Q: The target is a PaaI family thioesterase from Sphingomonadaceae: MAEALMQHEDILGLGRPPCSEALNSVILEADKEAGEVRMRFDAPMAFTSPRGTIQGGFVAAMVDEVIGIPVLVKSGGANAPLTLELSVTYINPVLPGRVYGEGQIIRMGRNIGFLEAQLYDEAGKLLVKATSTVKIGPAMIESAKQ

The starting antibody Fv, numbered sequentially along each chain, is: VH: QVQLQESGPGLVKPSETLSLTCTVSGFSISSYFLHWVRQAPGKGLEWLGVITDDGYTVYNTPFTSRLTISVDTSKNQFSLKLSSVTAADTAVYYCARRSFSALAHWGQGTLVTVSS VL: EIVLTQSPDFQSVTPKEKVTITCRASQSIFRMLHWYQQKPDQSPKLLIKHANRLESGIPSRFSGSGSGTDFTLTINSLEAEDAATYYCQQIFSAQNTFGQGTKLEIK

The two are predicted to dock like this:
């Protein structure tokens, strides 16, 4: 836990955002040159639907984090993705508990990025696949520096 | 630098338990999925199982009653135990680390022969 | 259970030729398939991830394609050191099984 938190700040150059705290997200691996990231999340019971599975909107939140972080990693924290499109395919149910994700840059120009990600369960079974189109912009704006 | 090294007895008697250890370096064992794969002489690769960073295990179905994979984080080691072995369990045994969904790092393998 | 069936089991090949190996999954696995190369007395080596993503350090003469159930590994302009056994592996299910292997030998 402490080692992973140090890695998170070293990789991103930023403190852990509140949305990452809510999901207990942790960066497990990062490859700056390839633009790839592997993460884990703890999906709480509070996010479940009446059927006992994680509601699709909260699944999309986990996906959105893992799919976007490669942009931050590749730029050393200087640039962040601004989501223009997120397409999520729900293949198997996501249960409360540990969820793993991998994200990678498919193609990135100066202004637009094309990204993809997968989520898998603790056993390694594929749960979700996703694509995203993003605008590339500065990670920090003046009003957010506080 | 990521390294994995298998160790253990090269000869095991039938009906006994095959026990192997994989010692790792260059990474924290608690951050990765760790696999065992074997290969009988002249045959293909056979996936045995995985232990996750959280200690959860998945075994290949034919082995579920005989196979145990465990981790010792204090020694940076994970292990394989296969009970009730027969000559069919003679193989080279590999440990491997998952990285970005693939087995990108492998040990050199160790031959275990099951013979009386 | 997902079964991967490779074809052919064995192929005798000539340097500089294009070589194609197939892997067929018993059910759709999307692109959740990896390819490995194993030379005699060596550990397997990762070549391709997710059907078509070439691993860093692997020569560009290797490529992969396919999705769903049918997958292809291609070696454009075969070299002598490419004589090896090739395995596909699925990562769609928790049972991360391998295909039976395809052995390439130089004529």
């Amino acid at each position: 836990m402490a080692e992973a938190l140090m890695q998170h700040e070293d990789i991103l150059g930023l403190g852990r955002p509140p949305c990452s705290e809510a999901l207990n997200s942790v960066i497990l691996e990062a490859d700056k040159e390839a633009g790839e990231v592997r993460m884990r999340f703890d999906a709480p019971m509070a996010f479940t639907s009446p059927r006992g599975t994680i509601q699709g909107g909260f699944v999309a939140a986990m996906v959105d984090e893992v799919i976007g972080i490669p942009v931050l990693v590749k730029s050393g924290g200087a640039n962040a993705p601004l989501t223009l499109e997120l397409s999520v395919t729900y293949i198997n149910p996501v249960l409360p508990g540990r969820v793993y994700g991998e994200g990678q840059i498919i193609r990135m120009g100066r202004n637009i990025g094309f990204l993809e990600a997968q989520l898998y369960d603790e056993a390694g079974k594929l749960l979700v696949k996703a694509t995203s189109t993003v605008k590339i912009g500065p990670a920090m704006i003046e009003s957010a520096k506080q | 630098q990521v390294q994995l090294q298998e160790s253990g007895p090269g000869l095991v008697k039938p009906s006994e338990t095959l026990s192997l250890t994989c010692t790792v370096s260059g990474f924290s064992i608690s951050s990765y999925f760790l696999h065992w794969v074997r290969q009988a002489p002249g045959k293909g690769l056979e996936w045995l199982g995985v232990i996750t960073d959280d200690g959860y295990t998945v075994y290949n179905t034919p082995f579920t009653s005989r196979l145990t994979i465990s981790v010792d984080t204090s020694k940076n080691q994970f292990s394989l135990k296969l009970s009730s072995v027969t000559a069919a369990d003679t193989a080279v045994y590999y440990c491997a680390r998952r990285s970005f969904s693939a087995l990108a790092h492998w040990g050199q393998g160790t031959l275990v022969t099951v013979s009386s | 259970e997902i079964v991967l069936t490779q074809s052919p089991d064995f192929q005798s090949v000539t340097p500089k030729e294009k070589v194609t190996i197939t892997c067929r999954a018993s059910q759709s696995i999307f692109r959740m398939l990896h390819w490995y190369q194993q030379k005699p007395d060596q550990s397997p080596k990762l070549l391709i991830k997710h059907a078509n993503r070439l691993e860093s350090g692997i020569p560009s003469r290797f490529s992969g394609s396919g999705s769903g159930t049918d997958f292809t590994l291609t070696i454009n302009s075969l070299e002598a050191e490419d004589a090896a056994t090739y395995y596909c592996q699925q990562i769609f299910s928790a049972q991360n099984t391998f295909g039976q292997g395809t052995k390439l030998e130089i004529k």

A: The structures, and every verdict that binding rises, falls or holds steady, come from computation rather than measurement.

Q: The first trial is H:S99->R, in CDR-H3 of the heavy chain, where serine hydrogen-bonds to the target's E29. What happens?

A: The mutant is predicted to bind far more weakly than the starting design, which remains the reference, meaning the best design so far. No reliable pose emerges. Arginine complements glutamate in charge, but it may be too long for a space that serine fits.

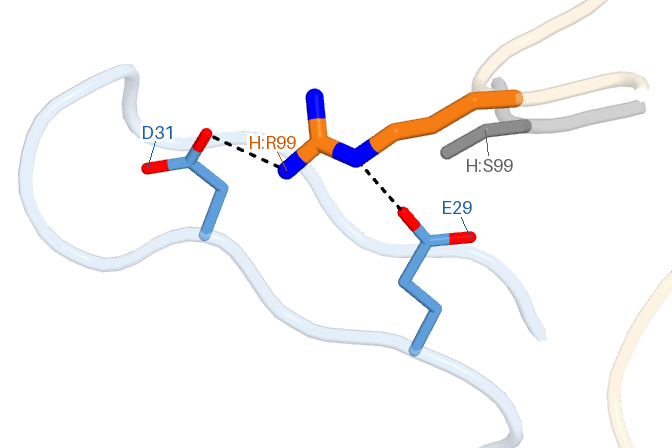
H:S99->R is shown near E29 and D31, with the old side chain gray, the new one orange and target residues blue. These views use one predicted model apiece and draw its polar contacts as dashes; a bond that most other predictions lack is treated as absent in the text.

Q: In CDR-H1, H:Y32 rests against the same target residue, E29. How does H:Y32->K do?

A: It scores far below the reference, and its placement is uncertain. Possibly a flexible, charged chain cannot replace the flat surface of the ring, even beside an acid.

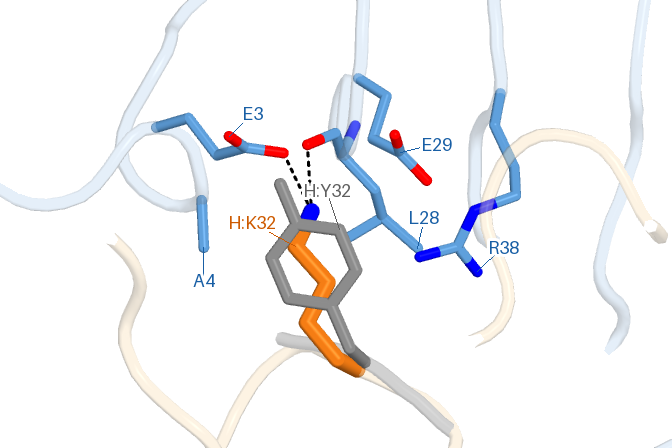
H:Y32->K is shown with target residues E3, L28, E29 and R38.

Q: What about H:D53->Y in CDR-H2?

A: The aspartate forms salt bridges with the target's R40 and R98, and both hydrogen-bonds to and lies against its Y100. Tyrosine ranks far lower, with no dependable structure to inspect. The likely cost is losing a negative charge beside the arginines while adding bulk.

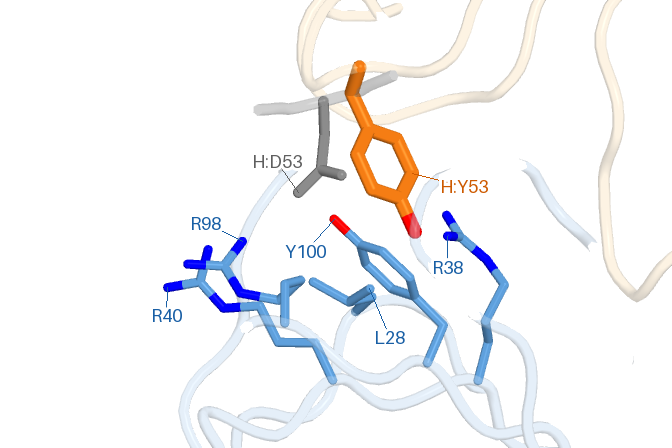
H:D53->Y is shown with target residues R38, R40, R98 and Y100.

Q: H:F100->Y adds a hydroxyl in CDR-H3. What surrounds that ring, and how does the mutation fare?

A: The phenylalanine nestles against the target's strands at E29, A30, D31, E36, V37 and R38. With tyrosine, the antibody is predicted to bind far more weakly and cannot be placed with confidence. The site may leave no room for the hydroxyl, or bury it without a partner.

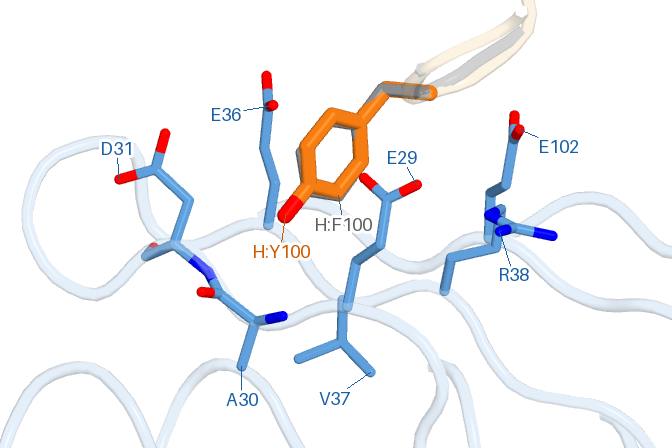
H:F100->Y is shown with target residues E29 to D31 and E36 to R38.

Q: In the same loop, H:R98 makes a salt bridge with the target's E102 and touches its Y120. What does H:R98->L do?

A: It scores below the reference. The pose is unresolved, so the cause is open. Leucine cannot pair with glutamate, but the arginine might also help shape the loop.

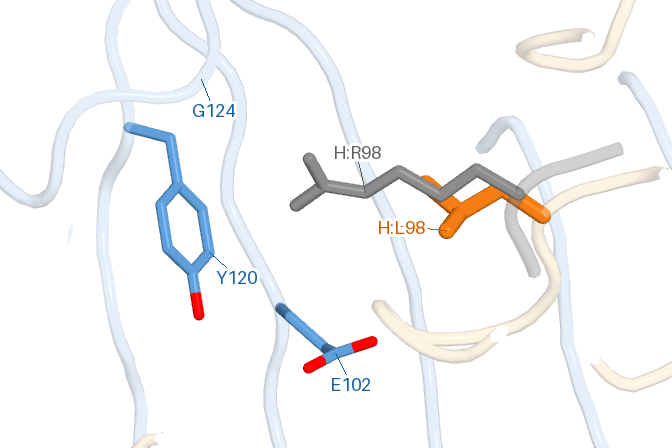
H:R98->L is shown with target residues E102, Y120 and G124.

Q: H:Y32->F removes the hydroxyl from the ring lying on the target's E29. How does it rank?

A: It ranks higher and becomes the reference. Phenylalanine still meets E29, while H:F33 and H:R98 lose contact with the target's Y120. These contacts do not explain the gain. Taken with the lysine result, it suggests that the ring matters and the hydroxyl is dispensable.

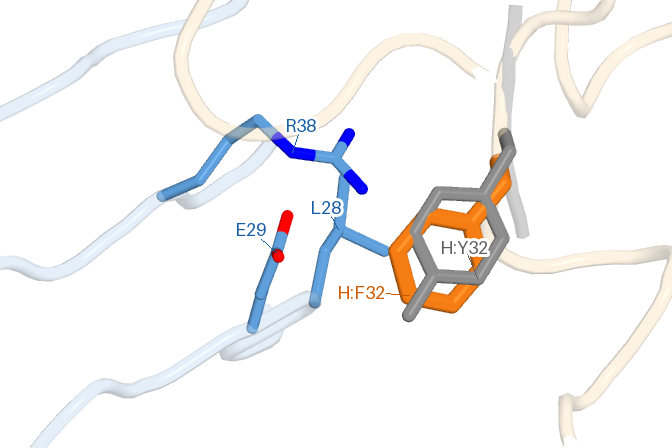
H:Y32->F is shown with target residues L28, E29 and R38.

Q: In CDR-H2, H:Y56 leans on E122 and A123 in a target loop. What comes of H:Y56->V?

A: It scores about level with the reference and is not kept. Valine reaches E122 but not A123, so the ring's extra coverage seems to add little.

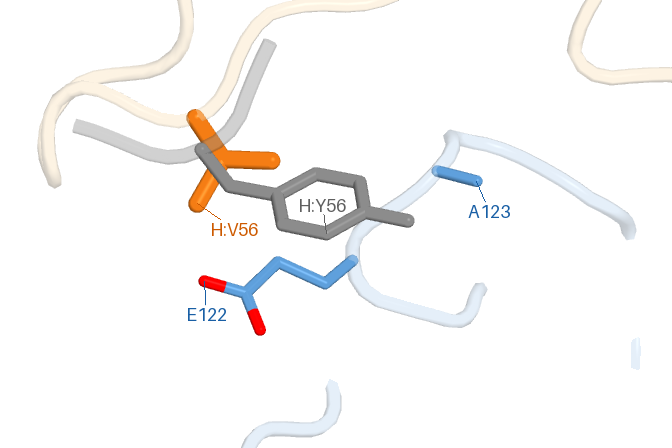
H:Y56->V is shown beside target residues E122 and A123.

Q: And H:Y56->R, replacing that same ring beside E122 and A123?

A: This version is predicted to bind more weakly, although arginine touches the target's E122 and forms a salt bridge with it. Perhaps the pairing does not repay the cost of immobilizing a long side chain and stripping water from the charges.

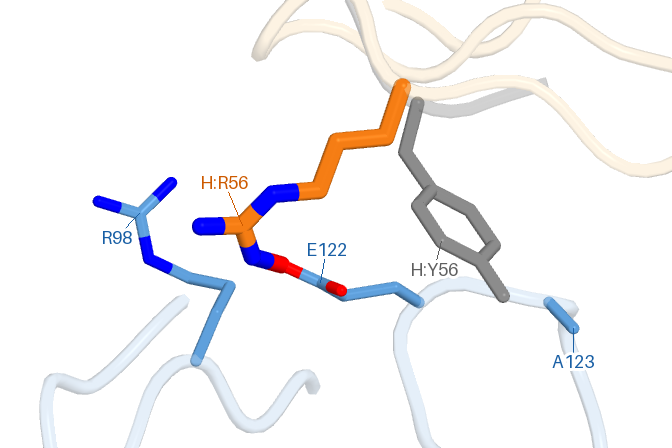
H:Y56->R is shown with target residues R98, E122 and A123.

Q: H:F100->N changes the ring lying across target residues E29 to D31 and E36 to R38. What is the result?

A: It ranks far lower and yields no trustworthy pose. Small, polar asparagine probably cannot reproduce the broad packing. Since tyrosine also fares badly, the site appears to need both the shape and the nonpolar character of phenylalanine.

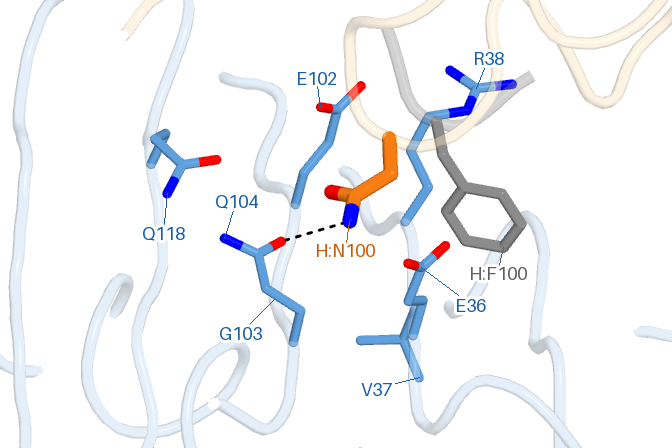
H:F100->N is shown with target residues E36, V37, R38 and E102.

Q: In CDR-L1 of the light chain, L:M32 contacts the target's Q118, Y120 and L126. How does L:M32->Q compare?

A: It scores above the reference and is carried forward alongside H:Y32->F. Glutamine stays against L126 and hydrogen-bonds to Y120. H:S101 also gains a hydrogen bond to Y120, while H:R98 loses its salt bridge with the target's E102. Glutamine has roughly the reach of methionine, and its polar tip plausibly suits the tyrosine hydroxyl better.

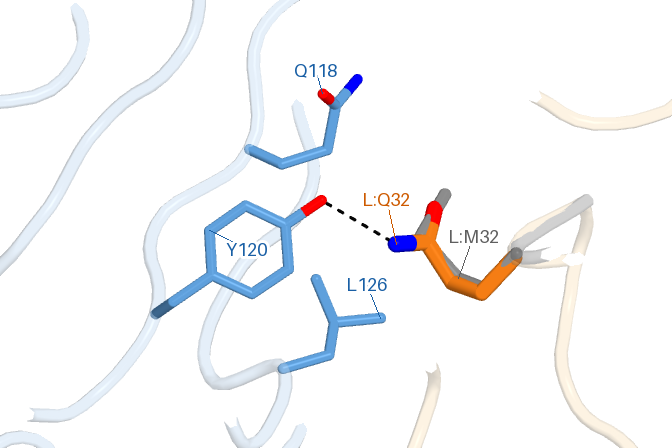
L:M32->Q is shown with target residues Q118, Y120 and L126.

Q: What if H:Y56->H replaces the tyrosine on the target's E122 and A123 with a smaller ring?

A: Predicted binding is essentially unchanged, and the reference keeps tyrosine. Histidine preserves both contacts. As with valine, the position seems tolerant of a different, largely uncharged side chain.

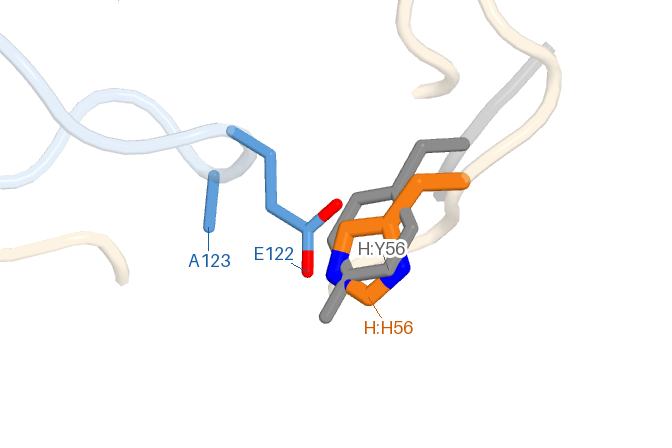
H:Y56->H is shown beside target residues E122 and A123.

Q: How does H:S99->R fare in the current reference, where serine still hydrogen-bonds to the target's E29?

A: Again it scores far below, with no credible placement. The mutations adopted since do not rescue it, which supports the idea of a local limit on size.

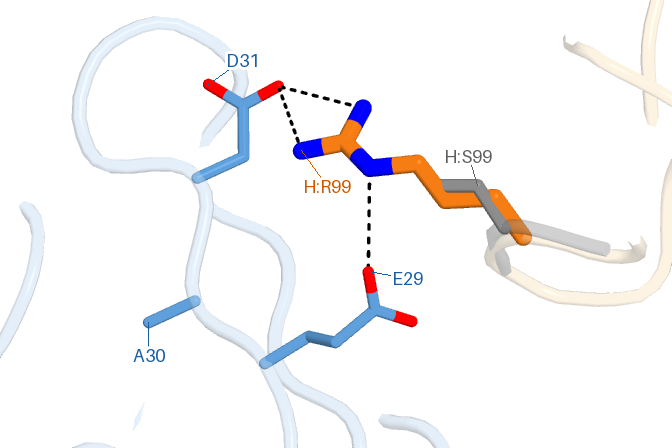
H:S99->R is shown with target residues E29, A30 and D31.

Q: In CDR-H1, H:F33 sits against the target's Y100. What does H:F33->W do?

A: The mutant is predicted to bind far more tightly and becomes the reference. Tryptophan keeps the Y100 contact and extends to the target's A123 and G124, so its larger ring probably helps by spanning strand and loop. Elsewhere, new hydrogen bonds to the target backbone, from H:S28 to E3 and from L:R53 to A34, may contribute.

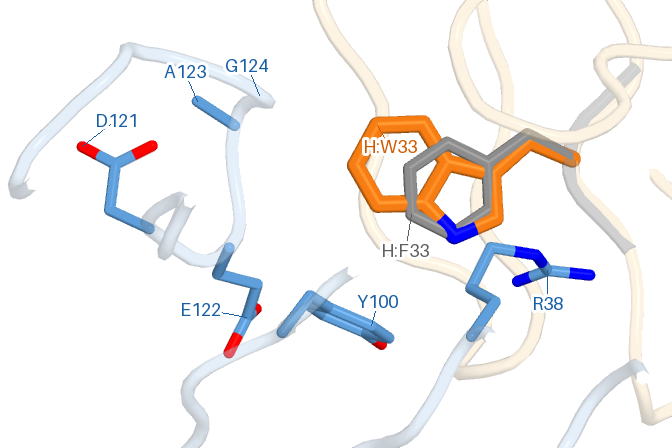
H:F33->W is shown with target residues Y100, A123 and G124.

Q: In CDR-L3, L:F92 touches the target's I91 and L126 and shares a backbone-to-backbone hydrogen bond with L126. What follows from L:F92->A?

A: It ranks about the same, so the reference stands. The ring's packing disappears, as does the bond from H:S28 to the target's E3, but the backbone bond survives and L:F30 now meets L126. Those interactions may explain why the ring can be spared.

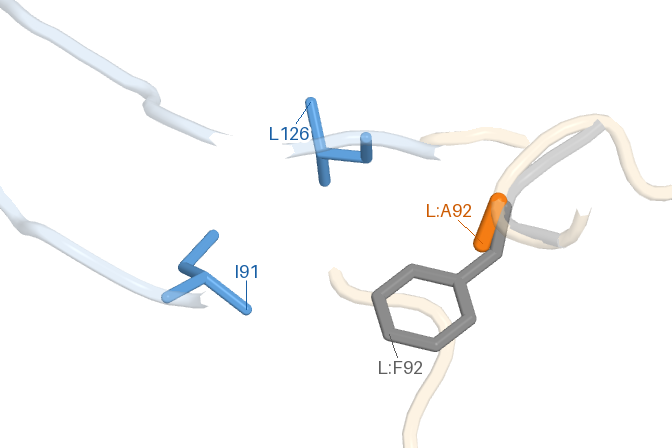
L:F92->A is shown with target residues I91 and L126.

Q: Which design ranks highest overall?

A: The one carrying H:Y32->F + H:F33->W + L:M32->Q. It is predicted to bind far more tightly than the start, and its interface is modelled with confidence. Its sequence is: VH: QVQLQESGPGLVKPSETLSLTCTVSGFSISSFWLHWVRQAPGKGLEWLGVITDDGYTVYNTPFTSRLTISVDTSKNQFSLKLSSVTAADTAVYYCARRSFSALAHWGQGTLVTVSS VL: EIVLTQSPDFQSVTPKEKVTITCRASQSIFRQLHWYQQKPDQSPKLLIKHANRLESGIPSRFSGSGSGTDFTLTINSLEAEDAATYYCQQIFSAQNTFGQGTKLEIK

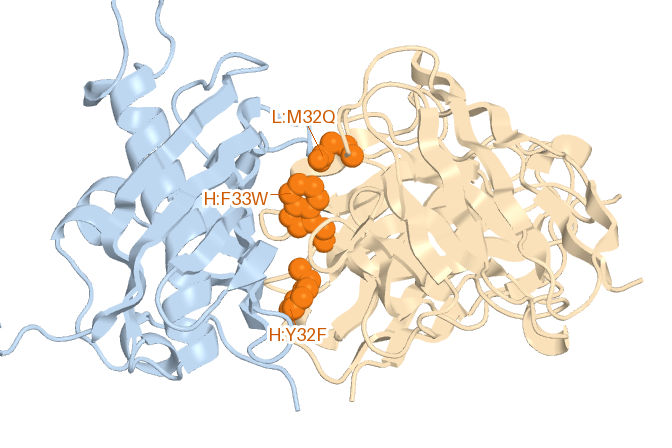
The whole final complex shows the target in pale blue, the binder in pale orange and the side chains that differ from the start as orange spheres.

Q: What does this target want from a binder?

A: The predictions favor well-fitted aromatic rings: phenylalanine at H:100 on the target strands around A30 and V37, phenylalanine at H:32 against E29, and tryptophan at H:33 reaching from Y100 to A123 and G124. Around these they favor particular polar partners: a small serine at H:99 for the target's E29, aspartate at H:53 for its R40 and Y100, and glutamine at L:32 for its Y120. Arginine is preferred to leucine at H:98, though its salt bridge is absent from the final model.

There is more freedom at H:56, which accepts valine or histidine, and at L:92, where alanine keeps the backbone bond. The predictions argue against tyrosine or asparagine at H:100 and tyrosine at H:53. They also discourage adding a positive charge merely because a target glutamate is near, since lysine at H:32 and arginine at H:56 or H:99 all rank lower.